# Fitting a nanobody to the C2 domain of Copine-C

The surface covered here, on the C2 domain of Copine-C from *Dictyostelium discoideum*, takes in exposed strands, a short helix and neighboring loops. Its chemistry is mixed, with arginines and acidic side chains set among aromatic rings and other nonpolar groups.

The target sequence: VTGKIEISAEEICQTNHHIFLSAEGIGLDKKDLFSSDPYYKIYKTNPNGEQLLVFQSIVIKSNVNPLWPELHMELEKFNGGDMFRELLIEVYDYDSIGAHDLIGITRTTTDAILRGVIEYPLIN

The starting binder, a 113-residue nanobody: QVQLQESGGGLVQPGGSLRLSCAASGTDFGLMLMGWYRQAPGKERELVASILFNGNARYAESVEGRFTISRDNVKNTLYLQMNSLKPEDTAMYYCRDIVTGSWGQGTQVTVSS

All structures and outcomes here are computed, so experiments might tell a different story. Numbering runs sequentially along each chain, with no antibody scheme. Each trial mutates the working design, the best binder so far, and is compared with it.

## 1. What does V99Y do in CDR3?

The binder's Val99 rests against the target's Tyr120 and Pro121, and its backbone hydrogen-bonds to that of target Arg107. With tyrosine here, predicted affinity falls. The binder no longer has a reliable placement, perhaps because the ring is too bulky to fit while the backbones stay paired.

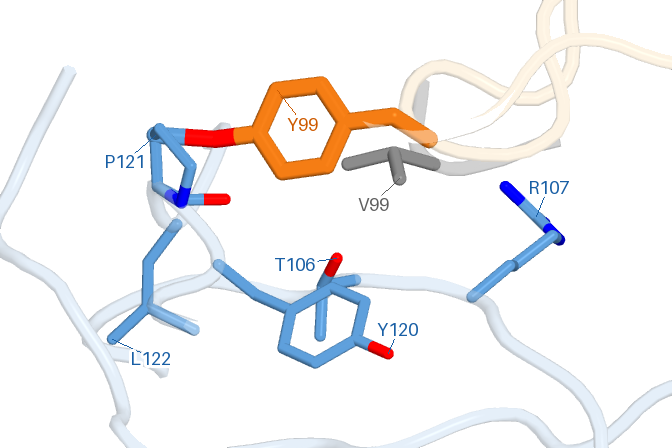
V99Y near target Arg107, Tyr120 and Pro121, with the old side chain gray, the new one orange and target residues blue. In every panel, a dashed line is a polar contact in that particular model; the text goes by what most predictions agree on, which may be fewer bonds.

## 2. How does L52F/Y59T/G101P fare?

In CDR2, Leu52 leans on the target's Arg115, while Tyr59 has no consistent partner. Gly101 in CDR3 grazes target Arg107. Predicted affinity falls for the trio, and the binding mode becomes uncertain. Phenylalanine adds bulk and proline restricts the backbone, but no single mutation can be blamed.

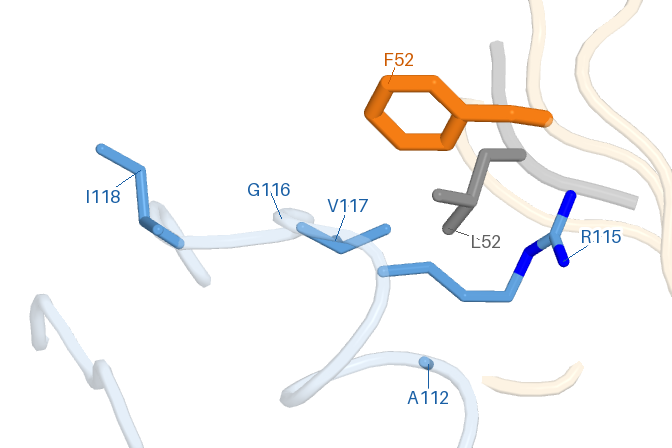
L52F with target Ala112, Arg115 and Ile118.

## 3. What about G101K on its own?

This trial replaces only Gly101, at the fringe of the target's Arg107. The result is a fall in predicted affinity, with no dependable docking arrangement. The position may need glycine's small size or flexibility, and lysine also brings a positive charge toward an arginine.

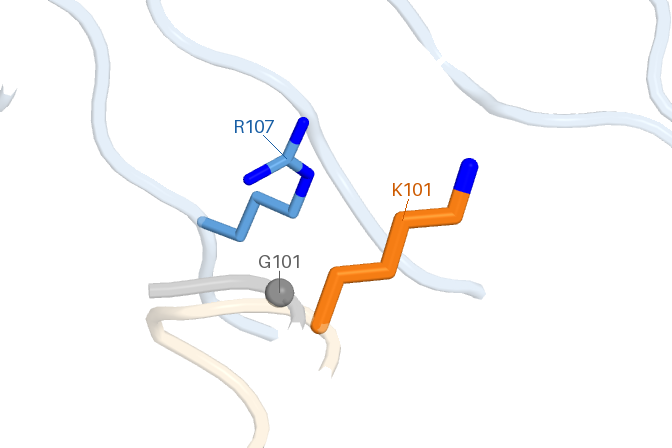
G101K beside target Arg107.

## 4. Which way does R96G move the prediction?

The binder's Arg96, in CDR3, forms a salt bridge with the target's Glu86 but also lies near the like-charged target Arg107. Predicted affinity falls with glycine, and the complex loses its defined geometry. The salt bridge, or the side chain's support of the loop, is probably worth more than the repulsion costs.

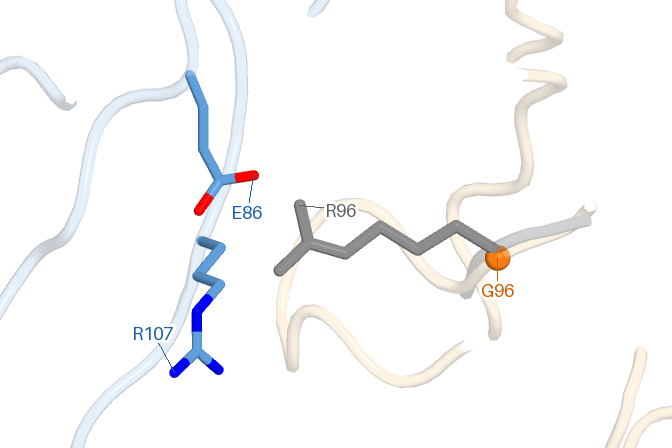
R96G laid onto the earlier design's pose, with target Glu86 and Arg107.

## 5. What follows from D28E/N56D/R58N?

Asp28 in CDR1 has no regular target contact, and Asn56 in CDR2 only brushes the target's Arg115. Nearby, the binder's Arg58 lies against target Phe84, Asp111 and Arg115, forming a salt bridge with the aspartate while sitting close to the other arginine's positive charge.

Predicted affinity rises sharply, and this becomes the working design. Asn58 keeps the Phe84 contact and hydrogen-bonds to Asp111, while Glu28 and Asp56 remain peripheral. Elsewhere, the binder's Tyr37 gains a hydrogen bond to target Glu86, and its Met32 and Thr100 reach target Pro121 and Ile123, respectively. A neutral amide that engages Asp111 without repelling Arg115 is a plausible explanation, though the trial does not isolate it.

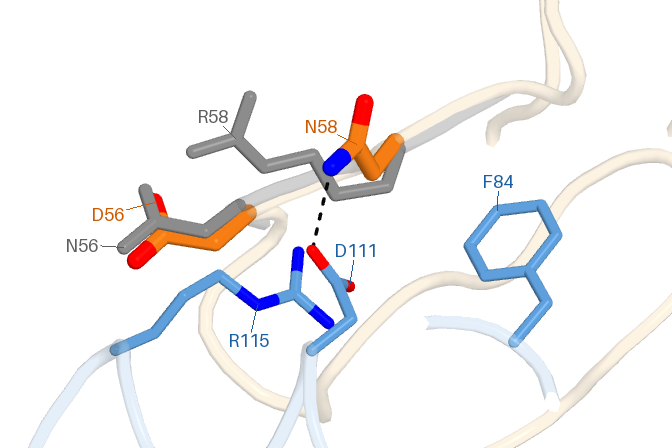
R58N and N56D with target Phe84, Asp111 and Arg115.

## 6. Does M32L matter in CDR1?

The binder's Met32 now touches the target's Pro121. Leucine makes predicted affinity rise, so it joins the working design. The partner is still Pro121, leaving the contacts with little to explain. A less flexible hydrophobic side chain may simply settle against the ring more readily.

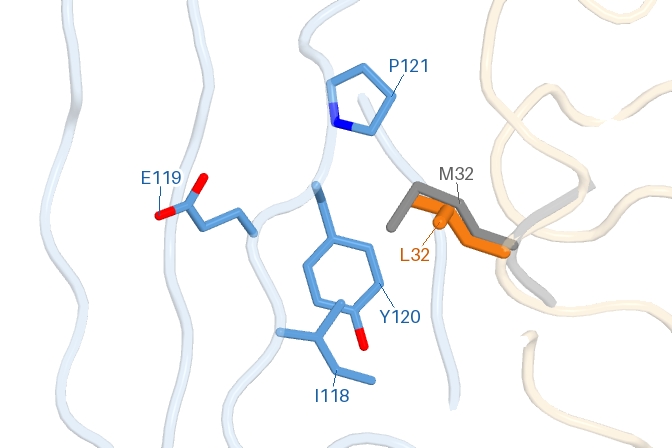
M32L beside the target stretch from Ile118 to Pro121.

## 7. What is the effect of A57E?

Ala57 in CDR2 makes only glancing contact with the target's Arg115. When it becomes glutamate, predicted affinity falls. The contact stays marginal and no salt bridge forms, so an opposite charge nearby is evidently not enough. The contacts do not account for the decline.

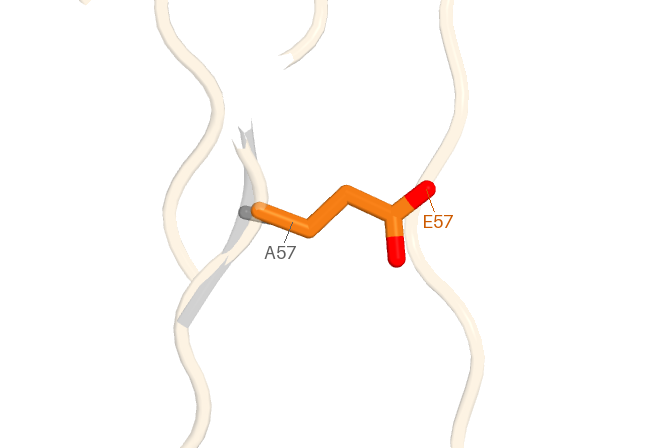
A57E, with no target residue close enough to be drawn.

## 8. How does I98V compare?

Ile98 in CDR3 sits against the target's Arg107 and Thr108. Trimming it by one carbon causes predicted affinity to fall. Val98 keeps Arg107 but exchanges Thr108 for Glu86, and the binder's Asn58 loses a contact it has been making with target Arg115. Isoleucine probably fills this space better.

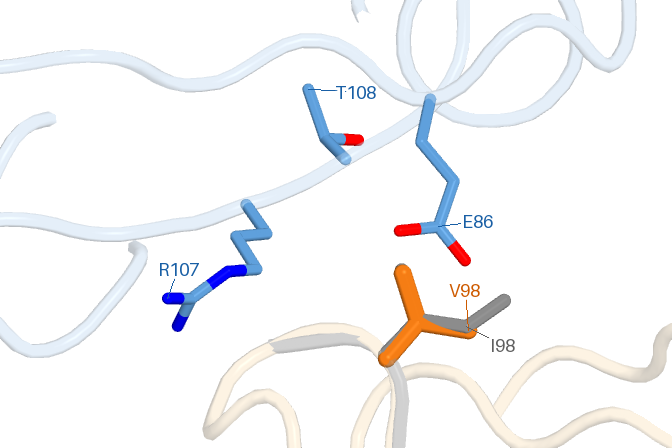
I98V with target Glu86, Arg107 and Thr108.

## 9. What happens with S50M?

Ser50 in CDR2 is just within reach of the target's Phe84 and Asp111. With methionine, predicted affinity falls. Met50 does press against target Thr109, Asp111 and Ala112, but the binder's Leu52 parts from target Ile118, and its Thr100 from target Ile123. The longer side chain may prop the surfaces apart, gaining local contact at the expense of overall fit.

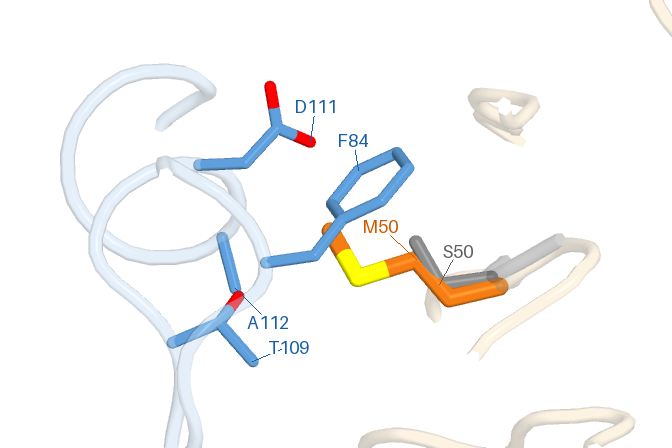
S50M among target Phe84, Thr109, Asp111 and Ala112.

## 10. Where does N58Y lead?

In the working design, Asn58 hydrogen-bonds to the target's Asp111 and touches its Phe84 and Arg115. Predicted affinity falls steeply on substituting tyrosine. Of those partners, Tyr58 retains only Phe84. Binder Thr100 also leaves target Ile123, and a new hydrogen bond from binder Glu44 to the backbone of target Asn48 does not compensate. The site seems to suit a compact, neutral side chain that can pair with Asp111.

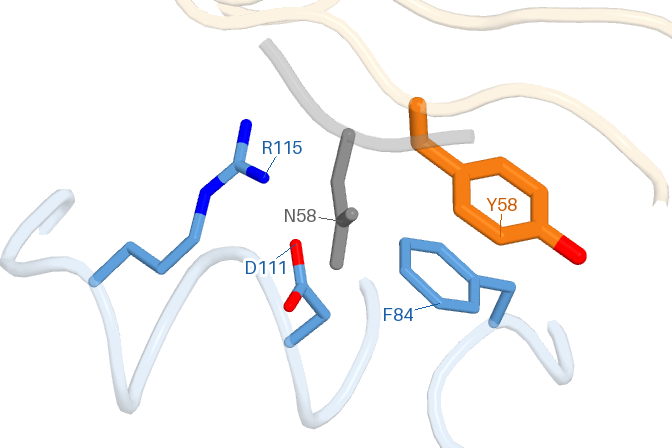
N58Y with target Phe84, Asp111 and Arg115.

## 11. And Y59D, one position along?

The binder's Tyr59 only skims the target's Phe84. Predicted affinity rises with aspartate, and the working design takes on the mutation. Asp59 is just as loosely associated with Phe84, and binder Ile98 even loses touch with target Thr108, so direct contacts do not explain the gain. An effect on CDR2's shape or the binder's net charge is possible.

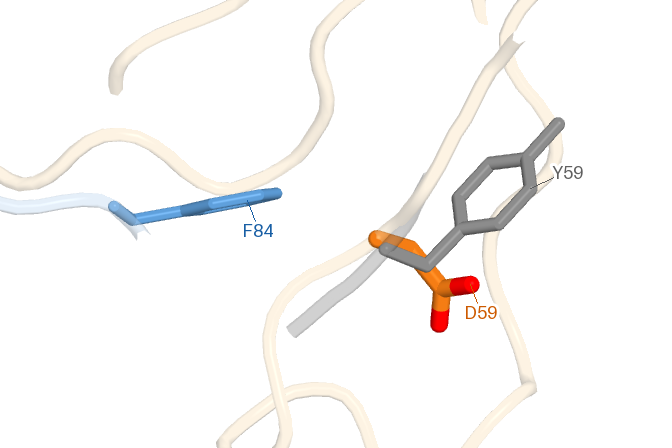
Y59D near target Phe84.

## 12. What comes of D56R/D59Y/V99I?

The binder's Asp56 and Asp59 lie at the margins of target Arg115 and Phe84, respectively, while its Val99 rests on target Tyr120 and Pro121. Together, the mutations make predicted affinity fall.

The binder shifts. Arg56 forms a salt bridge with target Asp111 but approaches the positive Arg115, and Tyr59 has no lasting contact. Ile99 keeps valine's partners and adds backbone hydrogen bonds to target Thr106 and Arg107. Other new contacts reach target Val117, but losses include binder Tyr37's hydrogen bond to target Glu86. Charge repulsion and the reversal of Y59D may both contribute, though neither is isolated.

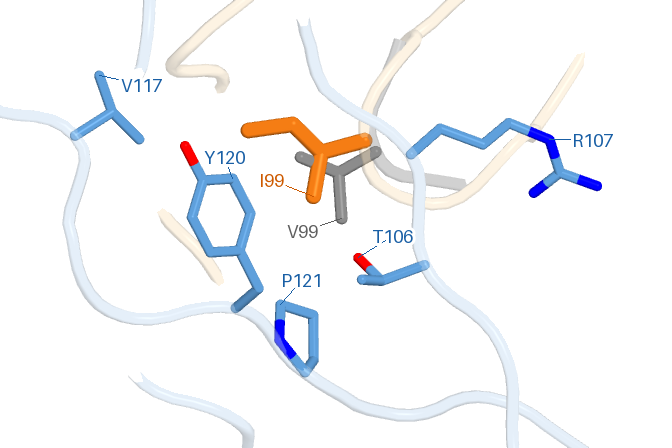
V99I with target Thr106, Arg107, Tyr120 and Pro121.

## 13. How do L32M/L52F/G101T act together?

The binder's Leu32 now lightly touches target Glu119, Tyr120 and Pro121. Its Leu52 lies against target Arg115 and Ile118, and its Gly101 grazes target Arg107. A large fall in predicted affinity follows, with no credible placement for the binder. The combination undoes M32L and again alters positions 52 and 101, so several causes are possible.

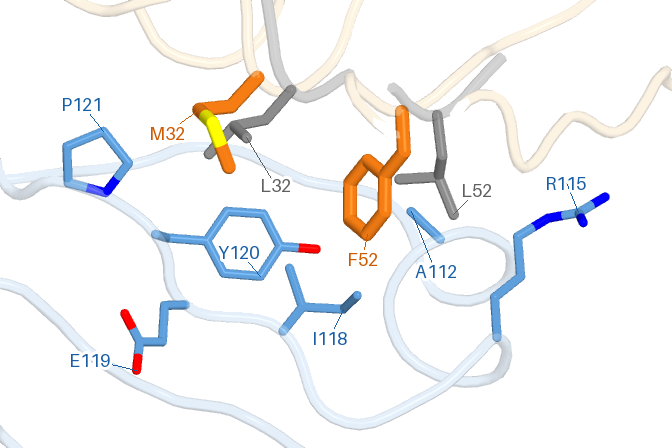
L52F and L32M with target Arg115, Ile118 and Pro121.

## 14. What does T100S change?

Thr100 in CDR3 hydrogen-bonds through its backbone to the target's Arg107 and also contacts its Ile123. Predicted affinity holds about level, and threonine stays. Serine preserves the hydrogen bond but loses Ile123, suggesting that threonine's methyl group contributes little.

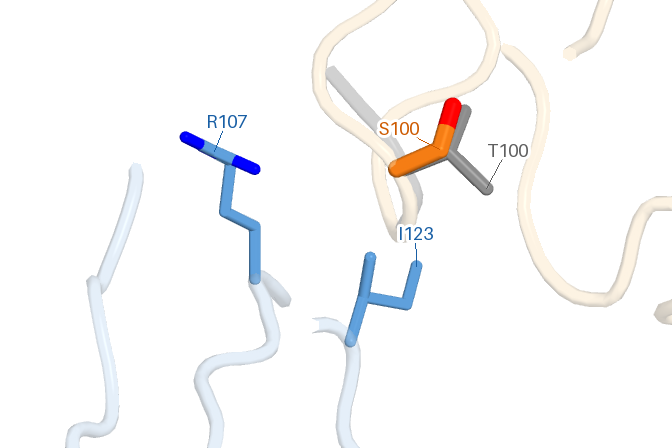
T100S with target Arg107 and Ile123.

## 15. How does the interface respond to F29L?

Phe29 in CDR1 meets the target's Val1, Pro121 and Ile123. Leucine leaves predicted affinity essentially unchanged and is not adopted. Leu29 has no persistent target contact, and binder Thr100 also lets go of Ile123. This hydrophobic edge appears to matter less than its contacts suggest.

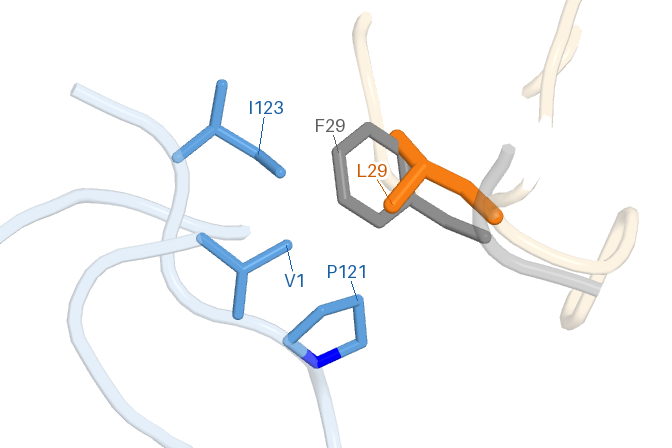
F29L with target Val1, Pro121 and Ile123.

## 16. Does D56N make a difference?

The binder's Asp56 hovers at the edge of the target's Arg115. With the original asparagine restored, predicted affinity hardly moves, so aspartate remains. Asn56 sits more closely against Arg115, and binder Ile98 regains target Thr108. The negative charge seems dispensable, which points toward R58N as the likelier source of the gain in trial 5.

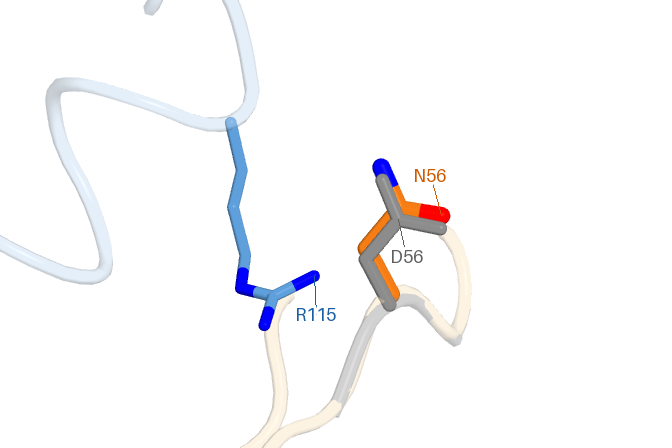
D56N beside target Arg115.

## What the target wants from a binder

The best design overall is the one from trial 11, carrying D28E/M32L/N56D/R58N/Y59D. Its predicted affinity is far above that of the start, and its interface is modelled with confidence.

The final sequence: QVQLQESGGGLVQPGGSLRLSCAASGTEFGLLLMGWYRQAPGKERELVASILFNGDANDAESVEGRFTISRDNVKNTLYLQMNSLKPEDTAMYYCRDIVTGSWGQGTQVTVSS

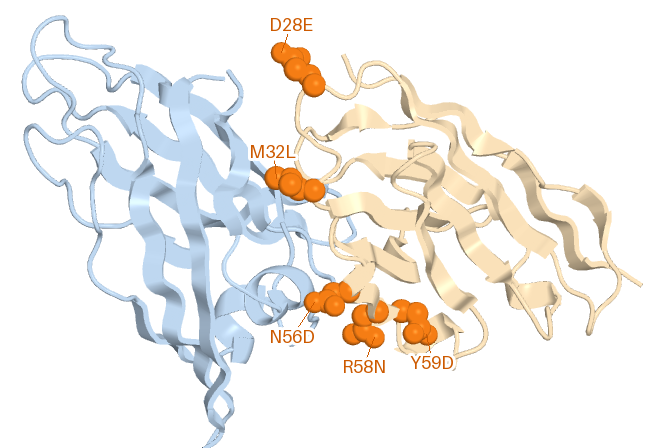
The final complex, with the target pale blue, the binder pale orange and side chains that differ from the start as orange spheres.

The predictions favor a compact, neutral hydrogen-bonding side chain at binder position 58, where asparagine meets the target's Phe84, Asp111 and Arg115. They also favor keeping the binder's Arg96 paired with target Glu86, which accepts a hydrogen bond from binder Tyr37 as well.

Along the target's strands, the preferred fit uses medium-sized hydrophobic residues: binder Ile98 against target Arg107, Val99 against target Tyr120 and Pro121, and Leu32 near that same proline. The backbone of binder Thr100 supplies a hydrogen bond to Arg107. Aspartate is favored over tyrosine at binder position 59 for unclear reasons, while positions 29, 56 and 100 tolerate the conservative swaps tried.

The predictions argue against tyrosine at binder positions 58 and 99, and against replacing the small Ser50, Ala57 and Gly101 with long side chains. Leu52 is also the safer choice, although phenylalanine appears there only alongside other mutations. On this surface, additional contacts are no guarantee of higher predicted affinity.